The target is the preprotein translocase subunit SecA from Bacteroidota, possibly just one domain: MLENSCYCCSGKAFEICCQPFLRGNRTPLIPEELMRSRYTAYVLANVDYLLETTLPSKRELYSRREIERWAKNSHWQKLEIIETEENIVMFKAYYRDKKLRPFVHYERSVFEQQEGKWYYADGTIIE

The starting binder is a 113-residue nanobody: EVQLVESGGGVVQPGGSLRLSCVASRIDFESAAMAWYRQTPGNQRDWLATITSGGRTRYADSVKGRFTVSRDNAKNTVYLQMNSLRPEDTALYYCRDVIGDYWGQGTLVTVSS

Structure prediction before any mutation:
């Protein structure tokens, strides 16, 4: 029985799915792997990982405090990968706010490879 | 380097309660997700519970409803409240940063009938 399943909803154990990426023992080889690890970072409120995996030239556009607040105040429920295409991942993240009201974050995320590593570059909310 | 010190173990009767503590140092505790594990002789360490830095918790089926994980960021401490203890809960208990590589010495819990 799979007890400590990965938060990214891959069906794999955390220890062989997102944990190696979060630890820095492995580097995501495709955008989907990076996206799943970043979602897991939101669930665990690992803000350093989220900033480190954001394209270096765009990190200053993101507020550490606002990322932390959203990660910590949300009850993350489920990640659903809708579509993957080269450097693009479309996904839905289901969560509830502090008042337990349900939300769906539907995003088309663009990733870029720099010096052999994938980074989150941009995202467009779909709706 | 990260240091983890578990305490609060002891001998209790079946049905009893214990509260374990784990003090973490040299870690950004407020940003860390923390987890509890236990190990019986001859077996692997089993995951029991996780608490995120935001306070969200998750439990293994074997302990859900009996154990509660909590944290006190001001004291860099994570707790495991264990109620309705059973002989099969006898084990060495460990805390850990969810993504960390370090294990403490553990604290022994013995539930004797």
């Amino acid at each position: 029985m799979l007890e400590n399943s990965c938060y990214c909803c891959s069906g794999k154990a955390f220890e062989i799915c997102c944990q190696p990426f979060l630890r820095g023992n492995r580097t995501p080889l495709i955008p989907e792997e990076l996206m799943r690890s970043r979602y897991t970072a939101y669930v665990l409120a690992n803000v350093d990982y989220l900033l480190e995996t954001t394209l270096p030239s765009k990190r200053e556009l993101y507020s550490r405090r606002e990322i932390e607040r959203w990660a910590k105040n949300s009850h993350w429920q489920k990640l659903e990968i809708i579509e993957t295409e080269e450097n693009i991942v479309m996904f839905k993240a289901y969560y509830r706010d502090k008042k337990l009201r349900p939300f769906v974050h539907y995003e088309r995320s663009v990733f870029e490879q720099q010096e052999g590593k994938w980074y989150y570059a941009d995202g467009t909310i779909i709706e | 380097e990260v240091q983890l010190v578990e305490s609060g173990g002891g001998v209790v009767q079946p049905g009893g309660s214990l509260r374990l503590s784990c003090v973490a140092s040299r870690i950004d505790f407020e940003s860390a997700a923390m987890a509890w594990y236990r190990q019986t002789p001859g077996n692997q360490r089993d995951w029991l519970a996780t608490i995120t830095s935001g306070g969200r918790t998750r439990y293994a089926d074997s302990v859900k409803g009996r154990f509660t994980v909590s944290r006190d960021n001001a004291k860099n401490t994570v707790y495991l409240q264990m109620n309705s203890l059973r002989p099969e809960d006898t084990a060495l208990y460990y805390c850990r940063d969810v993504i960390g590589d370090y294990w403490g010495q553990g604290t022994l819990v013995t539930v004797s009938s």

The site combines greasy target residues (Phe14, Leu22, Leu44) with polar ones (Asn4, Gln19, Arg23, Lys72, His75). All three nanobody binding loops, CDR1 to CDR3, reach it. Numbering is sequential along each chain and follows no antibody scheme.

The structures and binding effects are computed rather than measured, and they could be mistaken. Each design changes the baseline, meaning the best nanobody so far, and is compared with it.

## Design 1: Positions 30 and 33

In CDR1, the Glu30 backbone hydrogen-bonds to target Lys72, and Ala33 rests against target Leu44. Are Glu30→His and Ala33→Leu worth making?

Prediction: Probably not; binding is expected to fall sharply. No reliable bound arrangement emerges. Leucine may crowd target Leu44, though either change could be responsible.

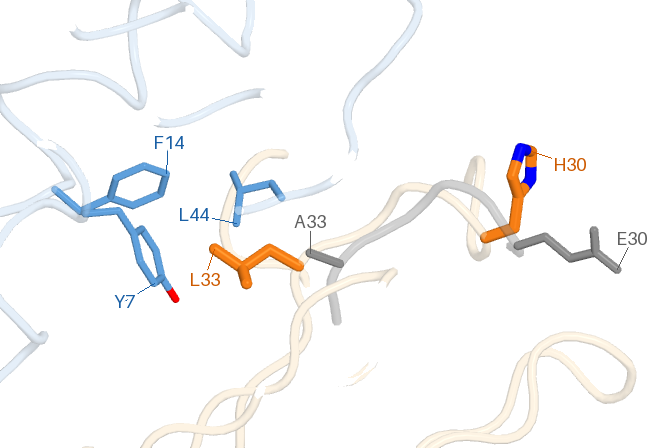
Ala33→Leu and Glu30→His are shown with target Tyr7, Phe14 and Leu44, with old side chains gray, new ones orange and target residues blue. Dashes in these pictures mark polar contacts in a single prediction; the text counts only contacts that most of the models share.

## Design 2: Positions 50 and 100

Thr50 in CDR2 grazes target Tyr7, and the Gly100 backbone in CDR3 hydrogen-bonds to target Arg23. Do Thr50→Ile and Gly100→Leu affect binding?

Prediction: They seem to; modelled binding weakens greatly. The nanobody cannot be placed with confidence. Glycine permits backbone shapes that leucine resists, so CDR3 may be distorted.

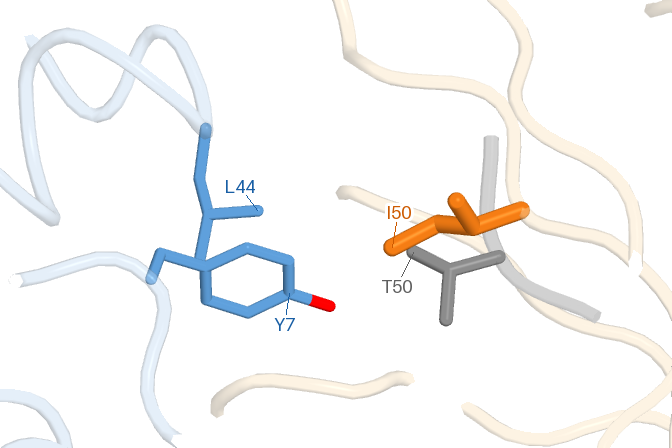
Thr50→Ile appears with target Tyr7 and Leu44.

## Design 3: Positions 30 and 56

Glu30 holds target Lys72 through its backbone, while Arg56 in CDR2 lies against target His75 and hydrogen-bonds to it. Is there any binding penalty from Glu30→Asp and Arg56→Asn?

Prediction: None; a bonus is expected, and both changes enter the baseline. Asp30 and Asn56 keep those hydrogen bonds, although the packing at 56 goes. Val98 gains contact with target Leu44, while Gly100 loses its bond to target Arg23. Shorter polar side chains appear sufficient, but this mixed exchange does not clearly explain the gain.

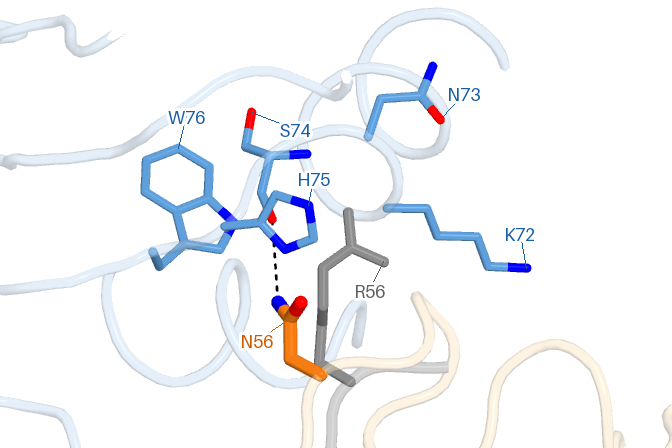
Arg56→Asn is shown beside target residues Lys72 through Trp76.

## Design 4: Positions 33 and 56

Ala33 touches target Leu44, and Asn56 hydrogen-bonds to target His75. Do Ala33→Ile and Asn56→Ser make the association less stable?

Prediction: Yes, the computed association is far less stable, with no dependable arrangement. Branched isoleucine may fit poorly, or serine may fall short of its partner.

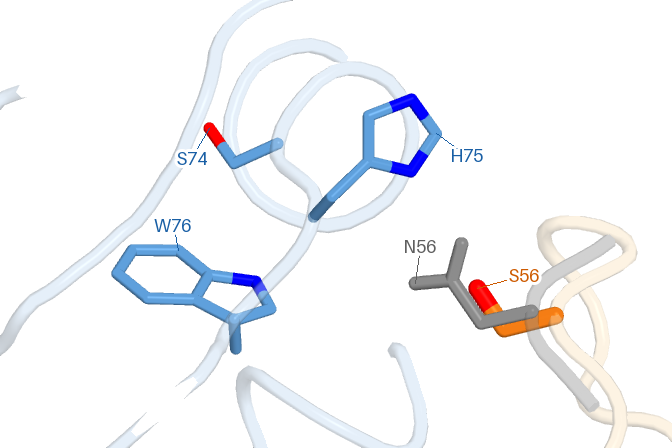
Asn56→Ser appears with target Ser74, His75 and Trp76.

## Design 5: Positions 31 and 99

Ser31 in CDR1 skims target Leu44, Ala45 and Glu68. Ile99 in CDR3 sits against target Leu22, its backbone hydrogen-bonded to target Arg23. Would Ser31→Tyr and Ile99→Phe be worthwhile?

Prediction: Probably not; a large drop in binding is predicted. The complex has no convincing geometry, perhaps because one or both new rings lack room.

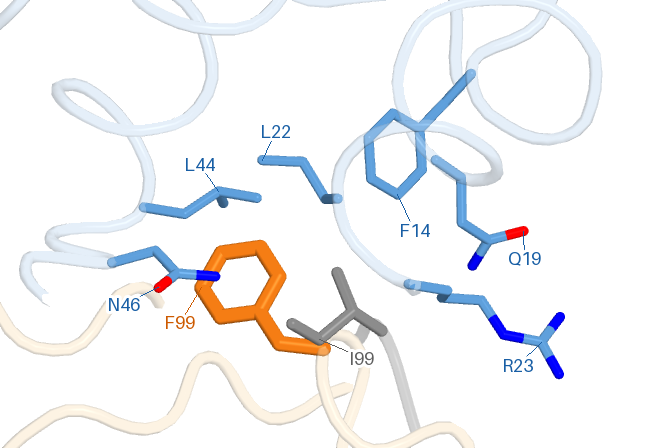
Ile99→Phe is overlaid on the baseline pose near target Phe14, Leu22, Arg23 and Leu44.

## Design 6: Positions 33 and 98

Ala33 contacts target Leu44. Val98 in CDR3 touches target Phe14 and Leu44, and its backbone hydrogen-bonds to target Gln19. Do Ala33→Asn and Val98→Ile alter binding?

Prediction: They seem to; computed binding improves, and both are carried forward. Asn33 still touches target Leu44 and adds a hydrogen bond to its backbone. Ile98 keeps target Phe14 and Gln19. Binder Thr52 and Ile99 now also lean on target Leu44, and Ser53 bonds to its backbone, though Ile99 loses its bond to target Arg23. Gripping both the greasy side chain and polar backbone of that leucine may explain the pair's gain.

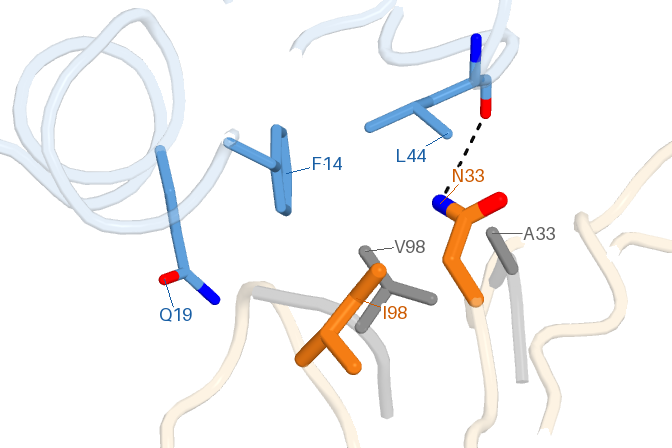
Val98→Ile and Ala33→Asn appear with target Phe14, Gln19 and Leu44.

## Design 7: Positions 52 and 101

Thr52 in CDR2 leans on target Leu44, and Asp101 in CDR3 forms a salt bridge with target Arg23. Do Thr52→Phe and Asp101→Gln carry a binding penalty?

Prediction: Yes, a heavy one is expected, and the nanobody's placement becomes uncertain. Phenylalanine may overfill the space by target Leu44, while neutral glutamine gives up the charge pairing.

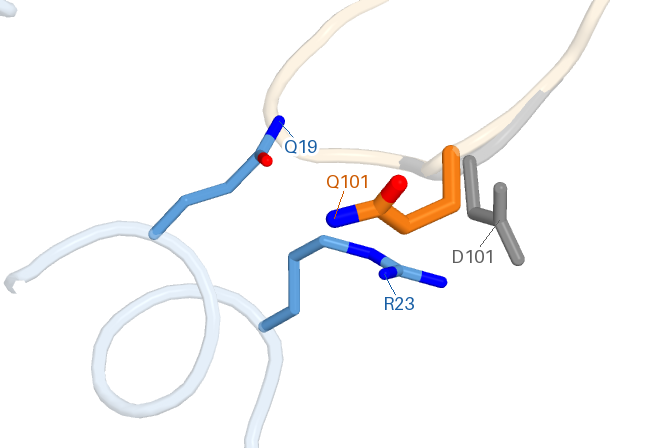
Asp101→Gln is overlaid on the baseline pose beside target Gln19 and Arg23.

## Design 8: Positions 31 and 54

Ser31 only brushes target Glu68, as Gly54 in CDR2 does target Lys72. Do Ser31→Thr and Gly54→Gln destabilize the association?

Prediction: Yes, the modelled association becomes much less stable. Thr31 makes only glancing contacts. Gln54 reaches target Lys72 and hydrogen-bonds to the backbone of target Ala71, but Ser53 loses its bond to target Leu44. Replacing glycine may disturb the loop more than the new contacts repay.

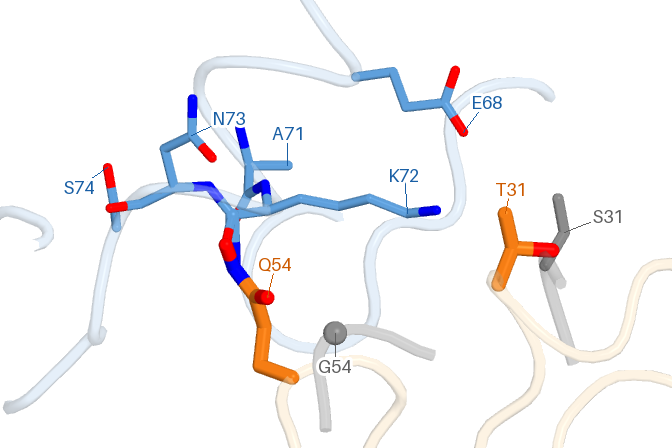
Gly54→Gln and Ser31→Thr appear with target Glu68, Ala71 and Lys72.

## Design 9: Positions 58 and 96

Arg58 in CDR2 lies on target Tyr7 and hydrogen-bonds to target Asn4 and the backbone of target Ser5. Arg96 in CDR3 sits near the like-charged target Arg23. Are Arg58→Thr and Arg96→His worth trying?

Prediction: Probably not; binding is predicted to fall steeply. Thr58 scarcely reaches target Tyr7, and His96 just grazes target Arg23. The lost contacts plausibly outweigh any relief from repulsion.

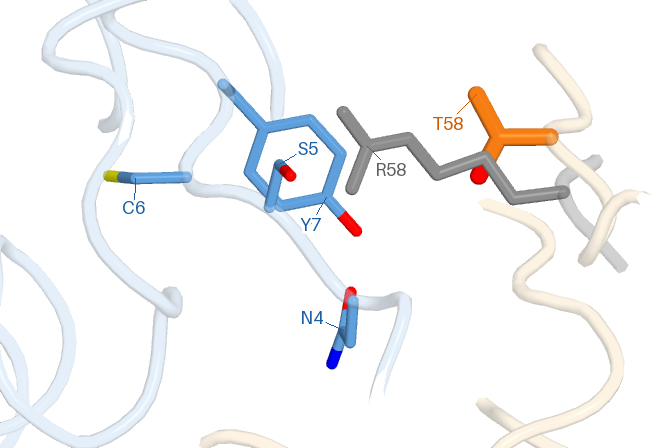
Arg58→Thr is shown with target Asn4, Ser5, Cys6 and Tyr7.

## Design 10: Positions 56 and 101

Asn56 by now only skims target Ser74 and His75, while Asp101 pairs with target Arg23. Do Asn56→Gly and Asp101→Arg matter for binding?

Prediction: They seem to; computed binding weakens. Gly56 has no lasting contact. Arg101 hydrogen-bonds to target Asn25 but puts a positive charge beside target Arg23. Binder Thr52 and Ile99 leave target Leu44 as Ile98 meets it, and Ile99 engages target Arg23. The new contacts may partly offset the repulsion.

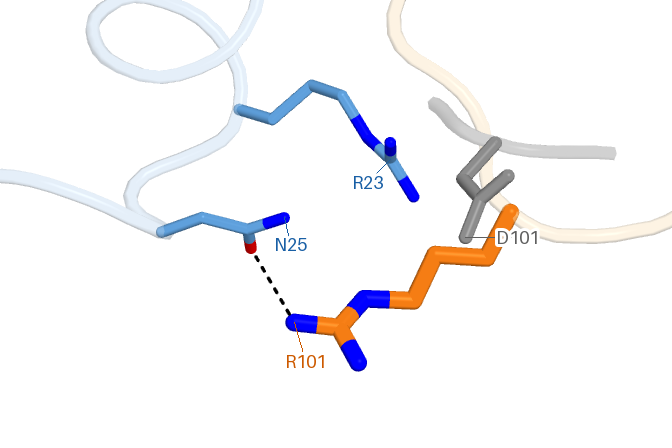
Asp101→Arg appears with target Arg23 and Asn25.

## Design 11: Positions 58 and 98

Arg58 engages target Asn4, Ser5 and Tyr7, and Ile98 meets target Phe14 and Gln19. Is there a binding cost to Arg58→Lys and Ile98→Ser?

Prediction: Yes, a large cost is predicted, with no trustworthy bound structure. Lysine keeps the charge but lacks arginine's flat, hydrogen-bonding tip, and small, polar serine probably covers target Phe14 poorly.

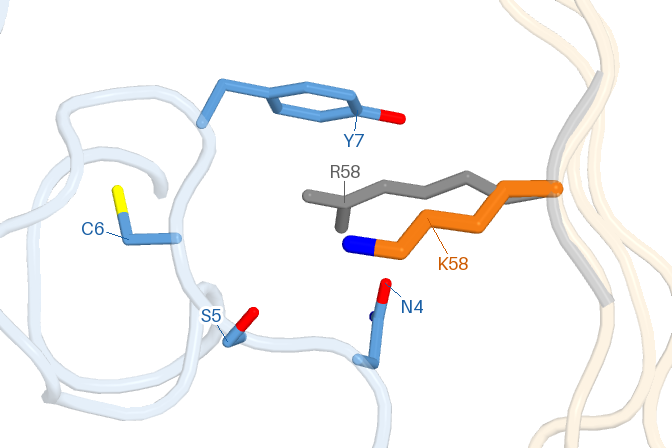
Arg58→Lys is overlaid on the baseline pose beside target Asn4 through Tyr7.

## Design 12: Positions 58 and 101

Arg58 reaches target Asn4, Ser5 and Tyr7, while Asp101 bridges to target Arg23. Do Arg58→Gly and Asp101→Asn loosen the association?

Prediction: Yes, it is expected to be far less stable, and no clear docking emerges. Removing side-chain interactions from two loops at once may be too much.

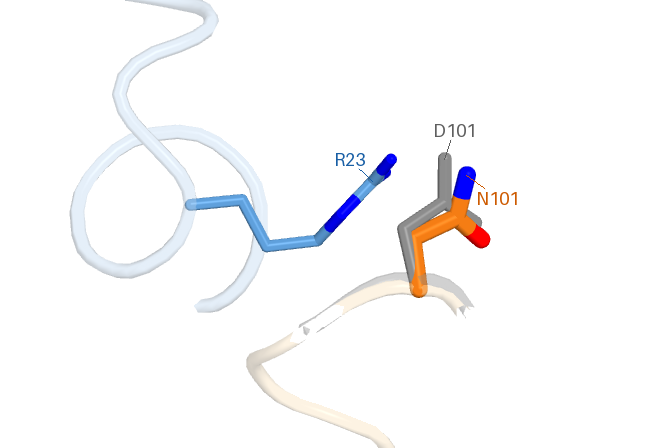
Asp101→Asn is overlaid on the baseline pose next to target Arg23.

## Design 13: Positions 33 and 96

Asn33 touches and hydrogen-bonds to target Leu44, and Arg96 lies near target Arg23. Would Asn33→Phe and Arg96→Leu pay off?

Prediction: Probably not; modelled binding drops greatly, leaving the complex ill defined. Phenylalanine cannot make asparagine's hydrogen bond and, like leucine and isoleucine earlier, may be too bulky at 33.

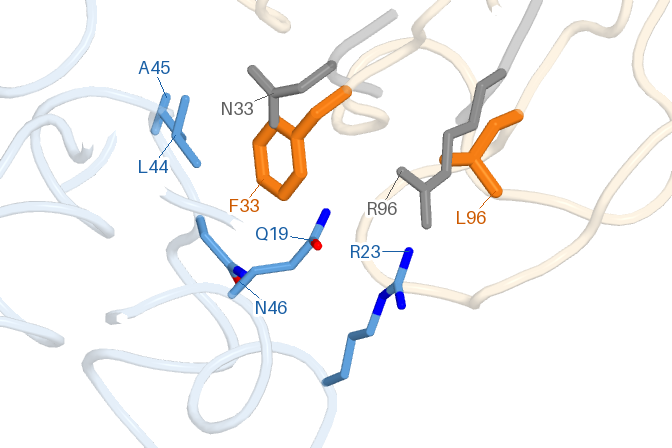
Asn33→Phe and Arg96→Leu appear with target Gln19, Arg23 and Leu44.

## Design 14: Positions 58 and 99

Arg58 contacts target Asn4, Ser5 and Tyr7, and Ile99 nestles against target Leu22 and Leu44. Do Arg58→Tyr and Ile99→Phe influence binding?

Prediction: They seem to; predicted binding is far weaker, without a credible placement. Phe99 also features in design 5, suggesting a poor fit, but this pair alone cannot separate the changes.

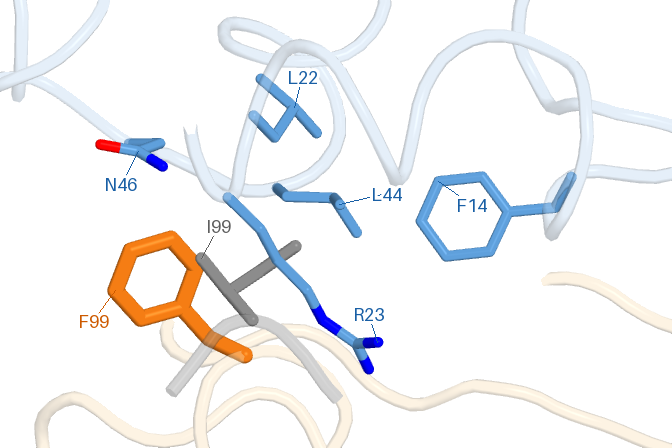
Ile99→Phe is shown with target Phe14, Leu22, Arg23 and Leu44.

## Design 15: Positions 33 and 99

Asn33 and Ile99 both touch target Leu44, and Ile99 also meets target Leu22. Is there any binding penalty from Asn33→Trp and Ile99→Ala?

Prediction: Yes, a severe one is computed, and the bound geometry is unresolved. Tryptophan may crowd one spot while alanine leaves a gap at the other.

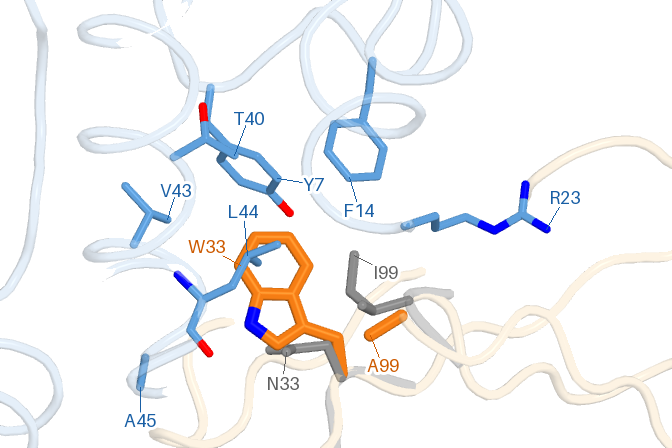
Asn33→Trp and Ile99→Ala are overlaid on the baseline pose near target Tyr7, Phe14, Arg23 and Leu44.

## Design 16: Positions 50 and 101

Thr50 lightly touches target Asn4 and Tyr7, and Asp101 pairs with target Arg23. Do Thr50→Asn and Asp101→Phe make the complex less stable?

Prediction: Yes, much lower stability is expected, with no reliable docking. Trading a complementary charge for a bulky ring may hurt, as may losing threonine's compact shape.

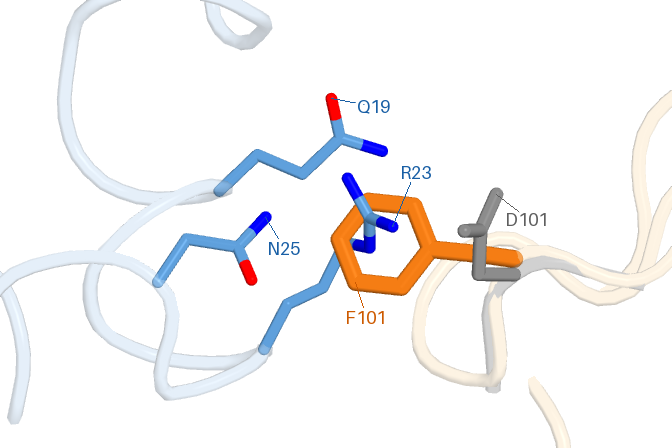
Asp101→Phe is overlaid on the baseline pose beside target Gln19, Arg23 and Asn25.

## Design 17: Position 58

Arg58 hydrogen-bonds to target Asn4 and Ser5 and rests on target Tyr7. Is Arg58→Tyr worth making by itself?

Prediction: Probably, yes. A gain in binding is predicted, and Tyr58 joins the baseline. The nanobody shifts, setting the ring against target Met1, Val43 and His75, with a hydrogen bond to the backbone of target Trp76. Thr50 now presses on and bonds to target Tyr7, and Asn56 bonds to the backbone of target Ser74.

Binder Asp30 loses its bond to target Lys72, and both the Asp101 salt bridge and the Arg96 repulsion with target Arg23 disappear. Tyrosine's ring and hydroxyl seem to suit this partly greasy, partly polar patch. The result also points to Phe99 as the liability in design 14.

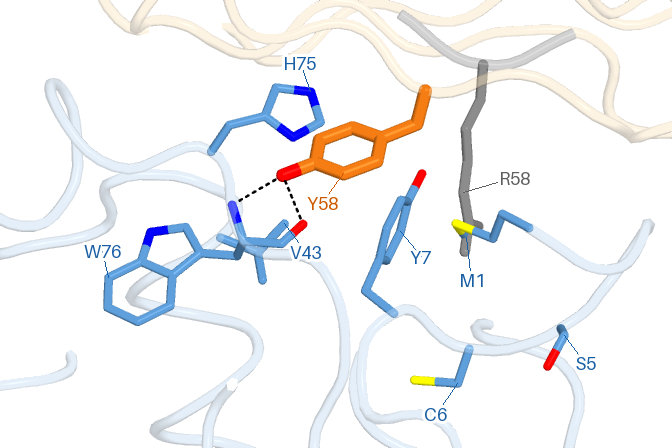
Arg58→Tyr appears with target Met1, Tyr7, Val43, His75 and Trp76.

## Design 18: Position 50

Thr50 lies against target Tyr7 and hydrogen-bonds to it. Does Thr50→Pro affect binding?

Prediction: It seems to; computed binding weakens drastically, and no convincing complex forms. Proline lacks the hydroxyl and restricts the backbone, either of which could be the cause.

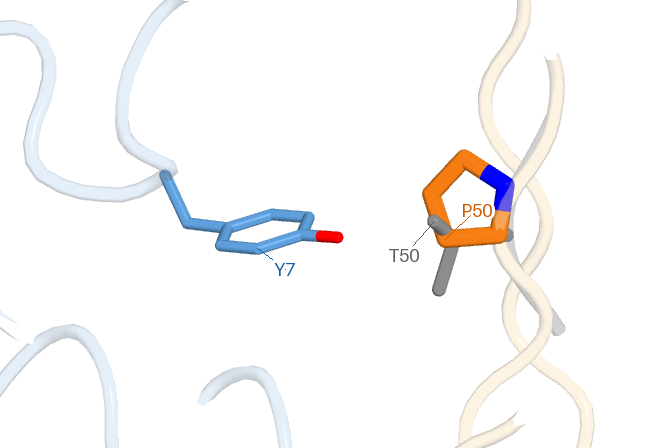
Thr50→Pro is overlaid on the baseline pose next to target Tyr7.

## Design 19: Positions 50 and 57

Thr50 holds target Tyr7, and the Thr57 backbone in CDR2 hydrogen-bonds to target His75. Do Thr50→Tyr and Thr57→Asn cost any binding?

Prediction: Yes, a large penalty is expected, and the placement is uncertain. Asparagine could in principle keep a backbone bond, so crowding at 50 seems the likelier cause.

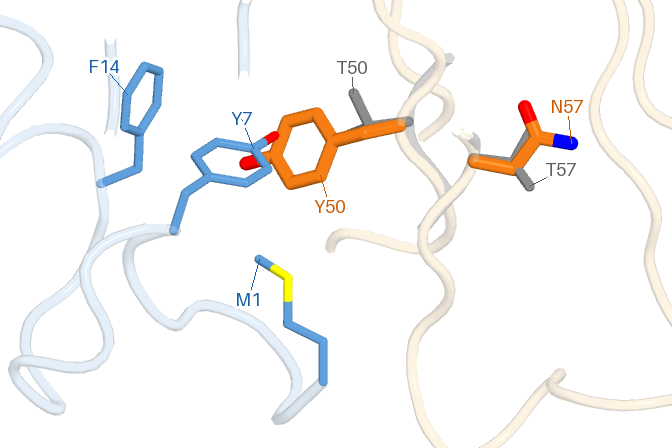
Thr50→Tyr and Thr57→Asn are overlaid on the baseline pose with target Met1, Tyr7 and Phe14.

## What the target wants

The best overall is design 17, which carries Glu30→Asp, Ala33→Asn, Arg56→Asn, Arg58→Tyr and Val98→Ile. It is predicted to bind far better than the start, with a confidently modelled interface.

Its sequence is: EVQLVESGGGVVQPGGSLRLSCVASRIDFDSANMAWYRQTPGNQRDWLATITSGGNTYYADSVKGRFTVSRDNAKNTVYLQMNSLRPEDTALYYCRDIIGDYWGQGTLVTVSS

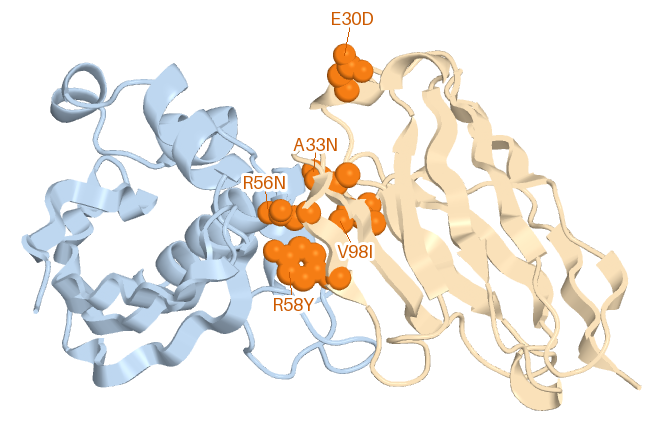
The whole final complex shows the target in pale blue and the binder in pale orange, with side chains that differ from the start as orange spheres.

The predictions favor surrounding target Leu44. Compact polar residues, binder Asn33 and Ser53, bond to its backbone, while Thr52, Ile98 and Ile99 pack against it. The two branched, greasy isoleucines also cover target Phe14 and Leu22, and the CDR3 backbone bonds to target Gln19 and Arg23.

In CDR2 they favor a small hydroxyl-bearing residue at 50 for target Tyr7, a short amide at 56 for target Ser74 and His75, and tyrosine at 58 for target Met1, Val43, His75 and Trp76. Only Tyr58 shows its benefit in isolation.

They discourage large hydrophobic residues at 33, phenylalanine at 99, and replacing Thr50. Shrinking 98 or 99 and replacing Gly54, Gly100 or Asp101 also fare poorly, although the salt bridge from 101 appears dispensable. Most of these cautions rest on paired changes, and the firmest are against proline at 50 and phenylalanine at 99.